# Antibody replacements against a DUF222 domain-containing protein from Pseudoclavibacter

The starting design was an antibody Fv set against a largely helical surface of a DUF222 domain-containing protein from Pseudoclavibacter. All structures and outcomes here came from computed models assessed at the interface, not from measurements.

Target: MSPDIVAARDALHIARLMRAEYLLGVNDAVLTIDDVIRSSRQPARSPLRRIQLRQLLMAQTGTGPKGADLTIERMFDLLELRRPPKRPTIAWLLDERAGGVRLRAFLDARTTSSEPPWPQWPYETTRGKSQ

Starting design: VH: EVQLVQSGAEVKKPGASVKVSCKASGYKSTSGAFYWVRQAPGQGLEWIGEIYVISGYTNFNEKFKSRATLTVDTSTSTAYLELSSLRSEDTAVYYCARLLPFAYWGQGTLVTVSS VL: DIQMTQSPSSLSASVGDRVTITCKASQNIDEFLAWFQQKPGKAPKGLIYSEDNLFSGVPSRFSGSGSGTDFTLTISSLQPEDFATYYCQQDYGLPYTFGQGTKVEIK

The predicted pose of the binder on its target:
């Protein structure tokens, strides 16, 4: 087996192990999901960007599949997405072309409150104006 | 409560090896990485390396890579740093820590290398 | 290796003073900078990670700012327990590196 093929296979294995270790940290409340999202922006930890938002939410103790799916649906509603991605990842969340709106929507969708964190949150949305 | 408890102070001669232990307690999980950092007397902090608990994968500061070995015993939740071919300039307090953002540090282990 | 340069190396201040410590990276490290506090004979304690996020239990008088290459730790109103040595650390790239430290002393 050539050195290039062996190196690529080892890198994929390390990437999977890194994601698993961070998700376990969330499950044990040693890390928050925000810690994982932030860490994924470090070059050495870029493999974390392939974590699905569903996996990230479900790693939290007390969040099951239905709770995670409802949070993601709420995020899509806040973004007013008609054709949302089927399996949004941290990479999708952090896409700079979105100008940070996806990250803001995800943070809001994770609350139990129907009230925005500020009057025009995330911007001047229909939810903020329906009052 | 999360704690990192390190082994006691060591006195070594040049050319010897030392093995410092770091036992984690109060964790619900063994996931993540252990950092190793040292501080020579009156000096700043120097990163030695890290080890991921589940995989055993390591990253080293190249300065130490040829002399340092990192291991983890998952059954006891204990990380180990072994530093070989000791010199007087290796005299330092050796710390274990969890990888950021954990901010948990062991109490330190003084290693003195002298003739 | 990414070099981290702190200034000043030491400073004297009184309780209640506003204290500012700077840290400069030899290359862009984005926001991946942490601040630690160390008292004599003790292990370091985390204050701030990712440039401006406080570790749990750290008083709000500590704040971080900056990005890229120039970073600042501010203590808005110095307290008796804040006399210590402060270190910055980058975790953008390997090897992770620390600044030389800044000792904050009683005037």
């Amino acid at each position: 087996m050539s050195p290039d093929i062996v190196a690529a296979r080892d890198a994929l294995h390390i990437a999977r192990l890194m994601r698993a270790e961070y998700l376990l940290g969330v499950n044990d409340a040693v890390l928050t999901i925000d810690d994982v999202i932030r860490s994924s922006r470090q070059p050495a930890r870029s493999p974390l960007r392939r974590i699905q938002l569903r996996q990230l939410l479900m790693a939290q103790t007390g969040t099951g599949p239905k709770g995670a799916d409802l949070t993601i649906e709420r995020m899509f509603d806040l973004l007013e997405l008609r054709r949302p991605p089927k399996r949004p990842t941290i990479a999708w969340l952090l896409d700079e072309r979105a100008g940070g709106v996806r990250l803001r929507a995800f943070l809001d969708a994770r609350t139990t409150s129907s009230e925005p964190p500020w009057p025009q949150w995330p911007y001047e949305t229909t939810r903020g104006k329906s009052q | 409560e999360v704690q990192l408890v390190q082994s006691g102070a060591e006195v070594k001669k040049p050319g010897a090896s030392v093995k410092v232990s770091c036992k984690a307690s109060g964790y619900k999980s063994t996931s993540g990485a252990f950092y190793w950092v040292r501080q020579a007397p009156g000096q700043g902090l120097e990163w030695i390396g890290e080890i991921y608990v589940i995989s055993g994968y390591t990253n080293f500061n190249e300065k130490f890579k040829s002399r340092a070995t990192l291991t983890v015993d998952t059954s006891t939740s204990t990380a180990y740093l072994e530093l070989s071919s000791l010199r007087s300039e290796d005299t330092a307090v050796y710390y274990c820590a969890r990888l950021l953002p954990f901010a948990y540090w062991g109490q330190g282990t003084l290693v003195t290398v002298s003739s | 290796d990414i070099q981290m340069t702190q200034s000043p190396s030491s400073l004297s201040a009184s309780v209640g003073d506003r204290v500012t410590i700077t840290c400069k990276a030899s290359q862009n490290i984005d926001e991946f900078l942490a601040w630690f506090q160390q008292k004599p004979g003790k292990a370091p304690k985390g204050l701030i990670y990712s440039e401006d996020n406080l570790f749990s239990g750290v008083p709000s008088r500590f704040s971080g700012s900056g990005s890229g290459t120039d970073f600042t730790l501010t203590i808005s109103s110095l307290q008796p327990e804040d006399f210590a040595t402060y270190y910055c650390q980058q975790d953008y790239g390997l090897p992770y590196t620390f600044g030389q430290g800044t000792k904050v002393e009683i005037k």

Numbering runs sequentially along each chain. Heavy-chain CDR-H1 and CDR-H2 lay along the target's helical stretch from I14 to D28, while CDR-H3 reached target V30, L31 and D35. The light chain met target R41 and the loop from Q42 to R45. Each candidate was built on and compared with the reference, the best design up to that point.

## 1. Heavy-chain I54V

Heavy-chain I54, in CDR-H2, packed against target E21 and made a backbone hydrogen bond with it. As far as predicted binding goes, I54V was neutral, and the starting design remained the reference.

Valine kept both interactions and also reached target L24. It is branched like isoleucine, and the missing methyl group apparently mattered little.

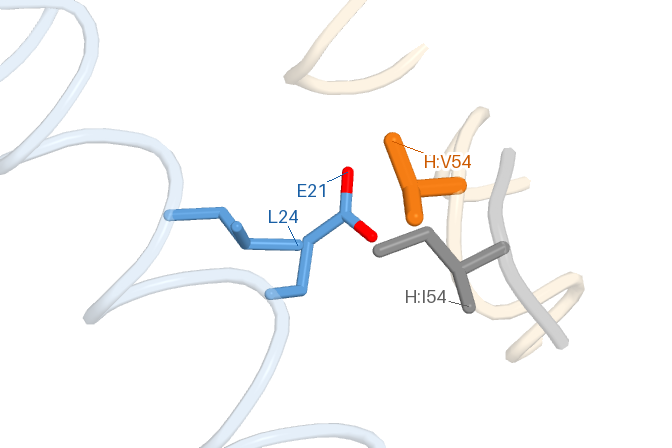
Heavy-chain I54V beside target E21 and L24, with the old side chain gray, the new one orange and target residues blue. Throughout, dashed lines are the polar contacts of just the one model drawn; the discussion ignores those that don't recur across predictions.

## 2. Heavy-chain L99D and P101S

Both positions lie in CDR-H3, where L99 only grazed target Y22 and R45, and P101 rested against target D35. Introducing L99D and P101S together raised predicted affinity greatly, and this candidate became the reference.

D99 merely brushed target V30, and S101 had no lasting contact. Elsewhere, heavy-chain S29 gained packing against V30, and light-chain E31 formed a salt bridge with target R38. Removing a rigid proline and adding polar groups may have let the loop and its neighbors settle better, but neither replacement was tested alone, so the credit belongs to the pair.

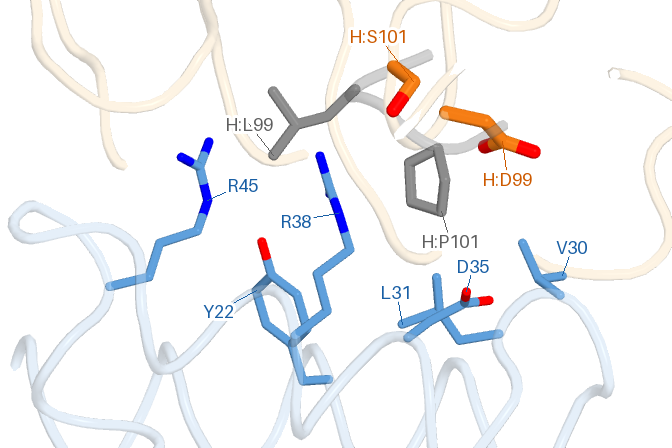
Heavy-chain L99D and P101S with target Y22, V30, L31, D35, R38 and R45.

## 3. Heavy-chain I54V

In the updated reference, heavy-chain I54 still packed on target E21 and held it through a backbone hydrogen bond. The modeled complex suggested that I54V left binding about the same, so it was not kept.

Valine preserved those contacts and added L24, while neighboring heavy-chain V53 lost its backbone hydrogen bond to E21. The small gain and loss may have offset each other.

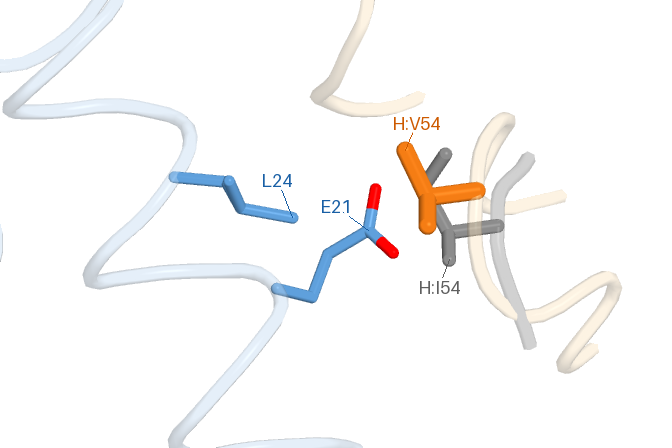
Heavy-chain I54V with target E21 and L24.

## 4. Heavy-chain V53T

Heavy-chain V53, in CDR-H2, engaged target E21 through a backbone hydrogen bond. The V53T variant was predicted to be about as good a binder as the reference, which stayed in place.

Threonine, similar in shape but carrying a hydroxyl, kept that bond and added another to E21. A new hydrogen bond must repay the cost of displacing water, and this one may only have broken even.

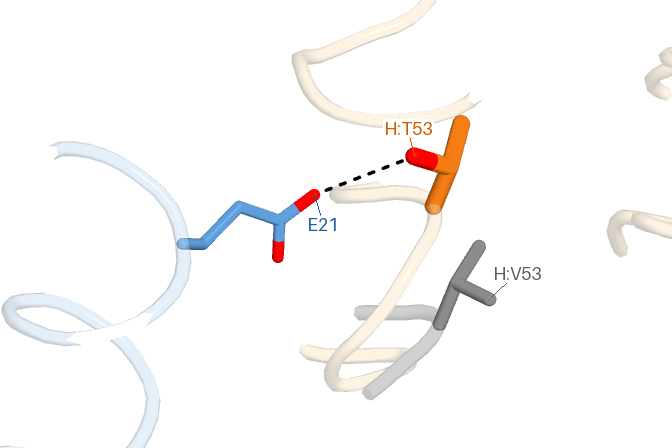
Heavy-chain V53T next to target E21.

## 5. Heavy-chain S55R

Heavy-chain S55, also in CDR-H2, sat against target L17. For predicted binding, S55R was detrimental, and it was dropped.

Arginine packed on L17 and E21 and made a backbone hydrogen bond to E21, but no salt bridge. Heavy-chain S31 gained a hydrogen bond to target D28. Against that, heavy-chain G32 lost its backbone bond to E21, heavy-chain S29 left V30, and light-chain E31 lost its salt bridge to R38. The long side chain probably disturbed the wider fit.

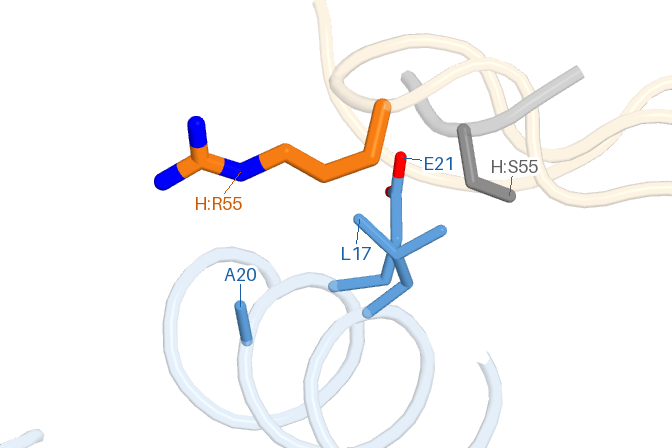
Heavy-chain S55R with target L17, A20 and E21.

## 6. Heavy-chain Y52F

Heavy-chain Y52, in CDR-H2, packed against target E21 and Y22 and hydrogen-bonded to Y22 and R45. Introducing Y52F raised predicted affinity, and it was carried into the new reference.

Phenylalanine gave up those hydrogen bonds, kept the packing and extended it to R45. The ring therefore seemed to be the useful part. The hydroxyl may have cost more to bury than its bonds returned.

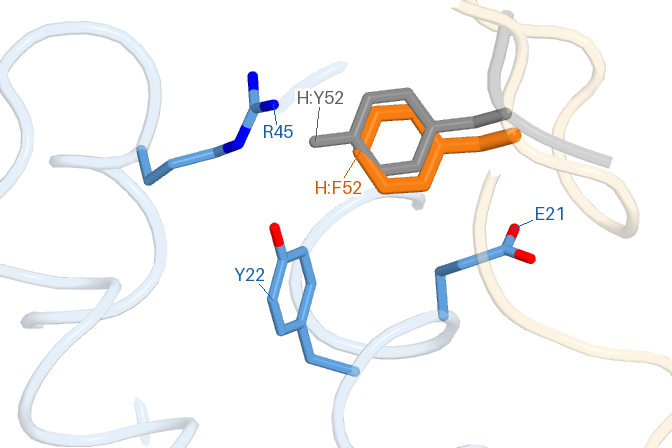
Heavy-chain Y52F among target E21, Y22 and R45.

## 7. Light-chain F32I

Light-chain F32, in CDR-L1, lay against target R38, R41 and Q42. The model suggested that F32I loosened binding sharply, and the reference kept phenylalanine.

Isoleucine retained R41 and Q42 but lost R38, and the antibody shifted on the target. Light-chain Y49 picked up R38, while heavy-chain S29 lost V30 and heavy-chain S55 lost its hydrogen bonds to E21. A flat ring suits the long side chains of arginine and glutamine, and here it probably helped fix the orientation of the whole Fv.

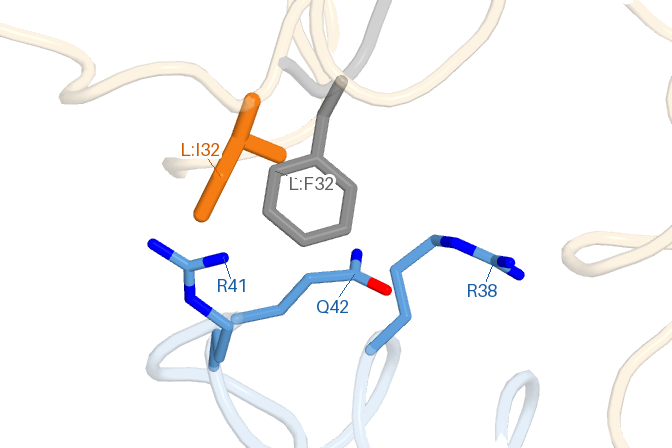
Light-chain F32I with target R38, R41 and Q42.

## 8. Heavy-chain A33L

Heavy-chain A33, in CDR-H1, had no consistent contact with the target. The A33L variant was a better predicted binder than the reference and took its place.

Leucine touched target Y22 and R45 only lightly. Heavy-chain F52 gained packing on target M18, although heavy-chain S55 lost its hydrogen bonds to E21. The larger side chain may have filled space and supported the F52 ring, since its own contacts seemed too faint to explain the gain.

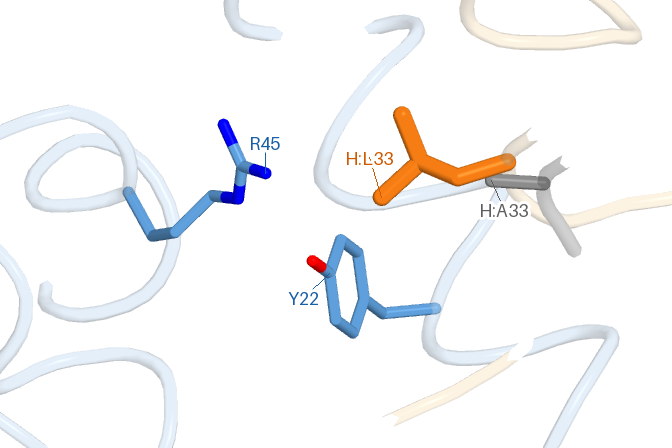
Heavy-chain A33L near target Y22 and R45.

## 9. Light-chain E31D

Light-chain E31, in CDR-L1, packed against target R38 and R41 and formed salt bridges with both. In terms of predicted binding, E31D was neutral and was not adopted.

The shorter aspartate lost the packing but kept the salt bridges and added a backbone hydrogen bond with R38. Negative charge probably mattered more here than side-chain length.

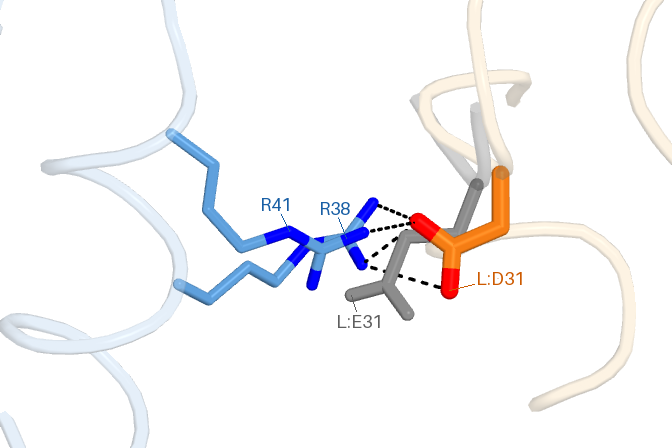
Light-chain E31D with target R38 and R41.

## 10. Heavy-chain V53T

With F52 and L33 now in the heavy chain, V53 still made its backbone hydrogen bond to target E21. Introducing V53T kept predicted affinity about level, and valine stayed.

Threonine again added a hydrogen bond to E21 without a clear benefit, suggesting that the shared backbone interaction was sufficient.

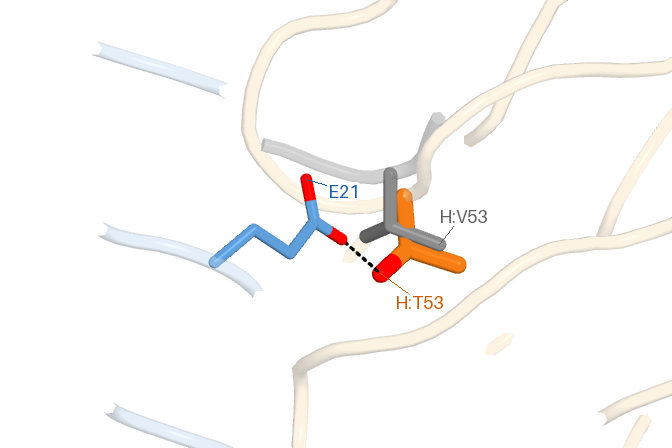
Heavy-chain V53T beside target E21.

## 11. Light-chain Y92V

Light-chain Y92, in CDR-L3, packed against P43 in the target's loop. The modeled complex suggested that Y92V loosened binding, so the reference was unchanged.

Valine only skimmed Q42 and P43. Aromatic rings stack well against proline, and the smaller side chain likely could not supply the same surface.

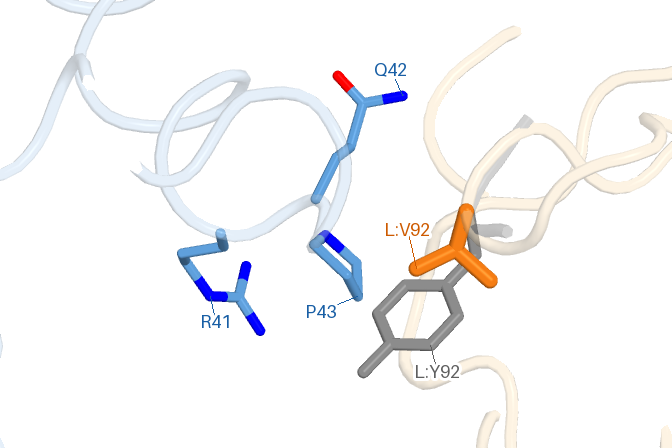
Light-chain Y92V with target R41, Q42 and P43.

## 12. Heavy-chain I54V

Heavy-chain I54 still had its packing and backbone hydrogen bond with target E21. The I54V variant was computed to bind about as well as the reference, and isoleucine was retained.

Valine kept both interactions, this time without reaching L24. Heavy-chain S31 gained a hydrogen bond to the backbone of target G25, and heavy-chain S55 regained a backbone bond to E21. Neither brought an evident advantage.

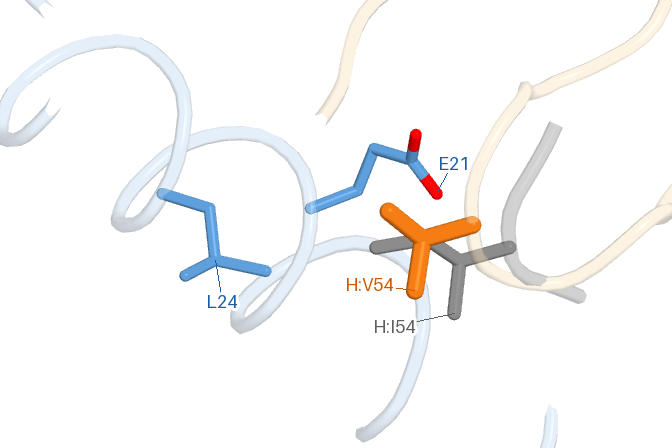
Heavy-chain I54V alongside target E21 and L24.

## 13. Light-chain Y96W

Light-chain Y96, in CDR-L3, hydrogen-bonded to target R45. As far as modeled binding goes, Y96W was neutral and was not carried forward.

Tryptophan lost the bond and made only glancing contact with Q42 and R45. The bond may have been worth little, or the larger ring may have compensated; the contacts did not settle which.

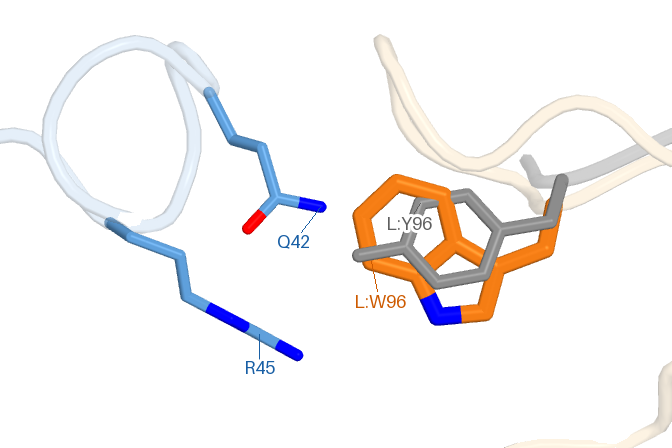
Light-chain Y96W near target Q42 and R45.

## 14. Light-chain Y92D

This candidate returned to light-chain Y92, whose ring rested on target P43. Introducing Y92D lowered predicted affinity greatly, and tyrosine stayed.

Aspartate still packed on P43, and heavy-chain S31 gained a hydrogen bond to the G25 backbone, so the contacts alone did not explain the drop. As with valine, the broad ring was gone, and placing a charge against nonpolar proline probably added a further penalty.

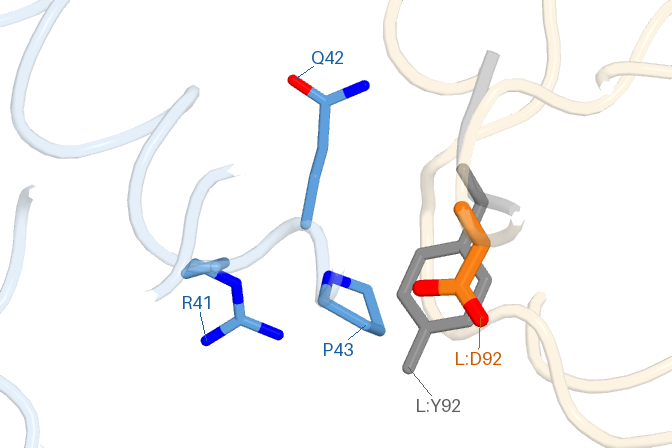
Light-chain Y92D with target R41, Q42 and P43.

## What this target wants from a binder

The best design was candidate 8, carrying heavy-chain A33L, Y52F, L99D and P101S with an unchanged light chain. It was predicted to bind far better than the starting design, and its interface was modeled with confidence.

Final design: VH: EVQLVQSGAEVKKPGASVKVSCKASGYKSTSGLFYWVRQAPGQGLEWIGEIFVISGYTNFNEKFKSRATLTVDTSTSTAYLELSSLRSEDTAVYYCARDLSFAYWGQGTLVTVSS VL: DIQMTQSPSSLSASVGDRVTITCKASQNIDEFLAWFQQKPGKAPKGLIYSEDNLFSGVPSRFSGSGSGTDFTLTISSLQPEDFATYYCQQDYGLPYTFGQGTKVEIK

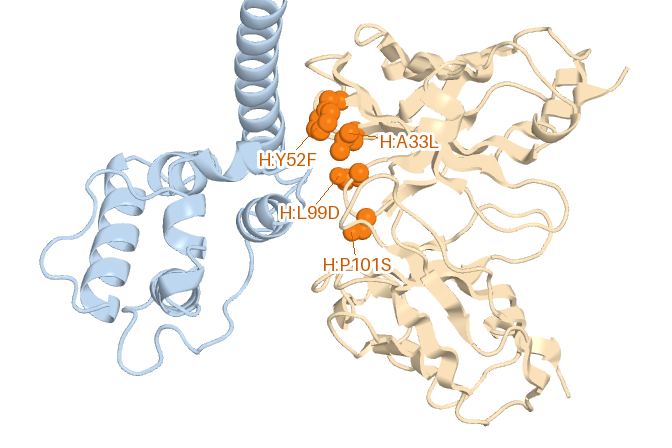
The final complex, with the target pale blue, the binder pale orange and side chains that differ from the start as orange spheres.

On the heavy chain, the predictions favored phenylalanine over tyrosine at 52, against target M18, E21 and R45, and leucine over alanine at 33. They favored D99 and S101 as a pair, with neighboring L100 packing on target L31 and D35. Target E21 was held by backbone hydrogen bonds involving heavy-chain G32, V53 and I54. Valine or threonine served at 53, isoleucine or valine at 54, and small serine did better than arginine at 55.

On the light chain, the predictions favored aromatic rings at 32, against target R38, R41 and Q42, and at 92, against P43. Either acidic residue at 31 paired with R38 and R41, and either tyrosine or tryptophan served at 96. Light-chain D30 and heavy-chain E50 formed salt bridges with R41 and R45 respectively, though neither was varied.

The models argued against arginine at heavy-chain 55 and against giving up the rings at light-chain 32 or 92, especially for isoleucine at 32 or aspartate at 92. Extra hydrogen bonds around target E21 did not by themselves improve predicted binding.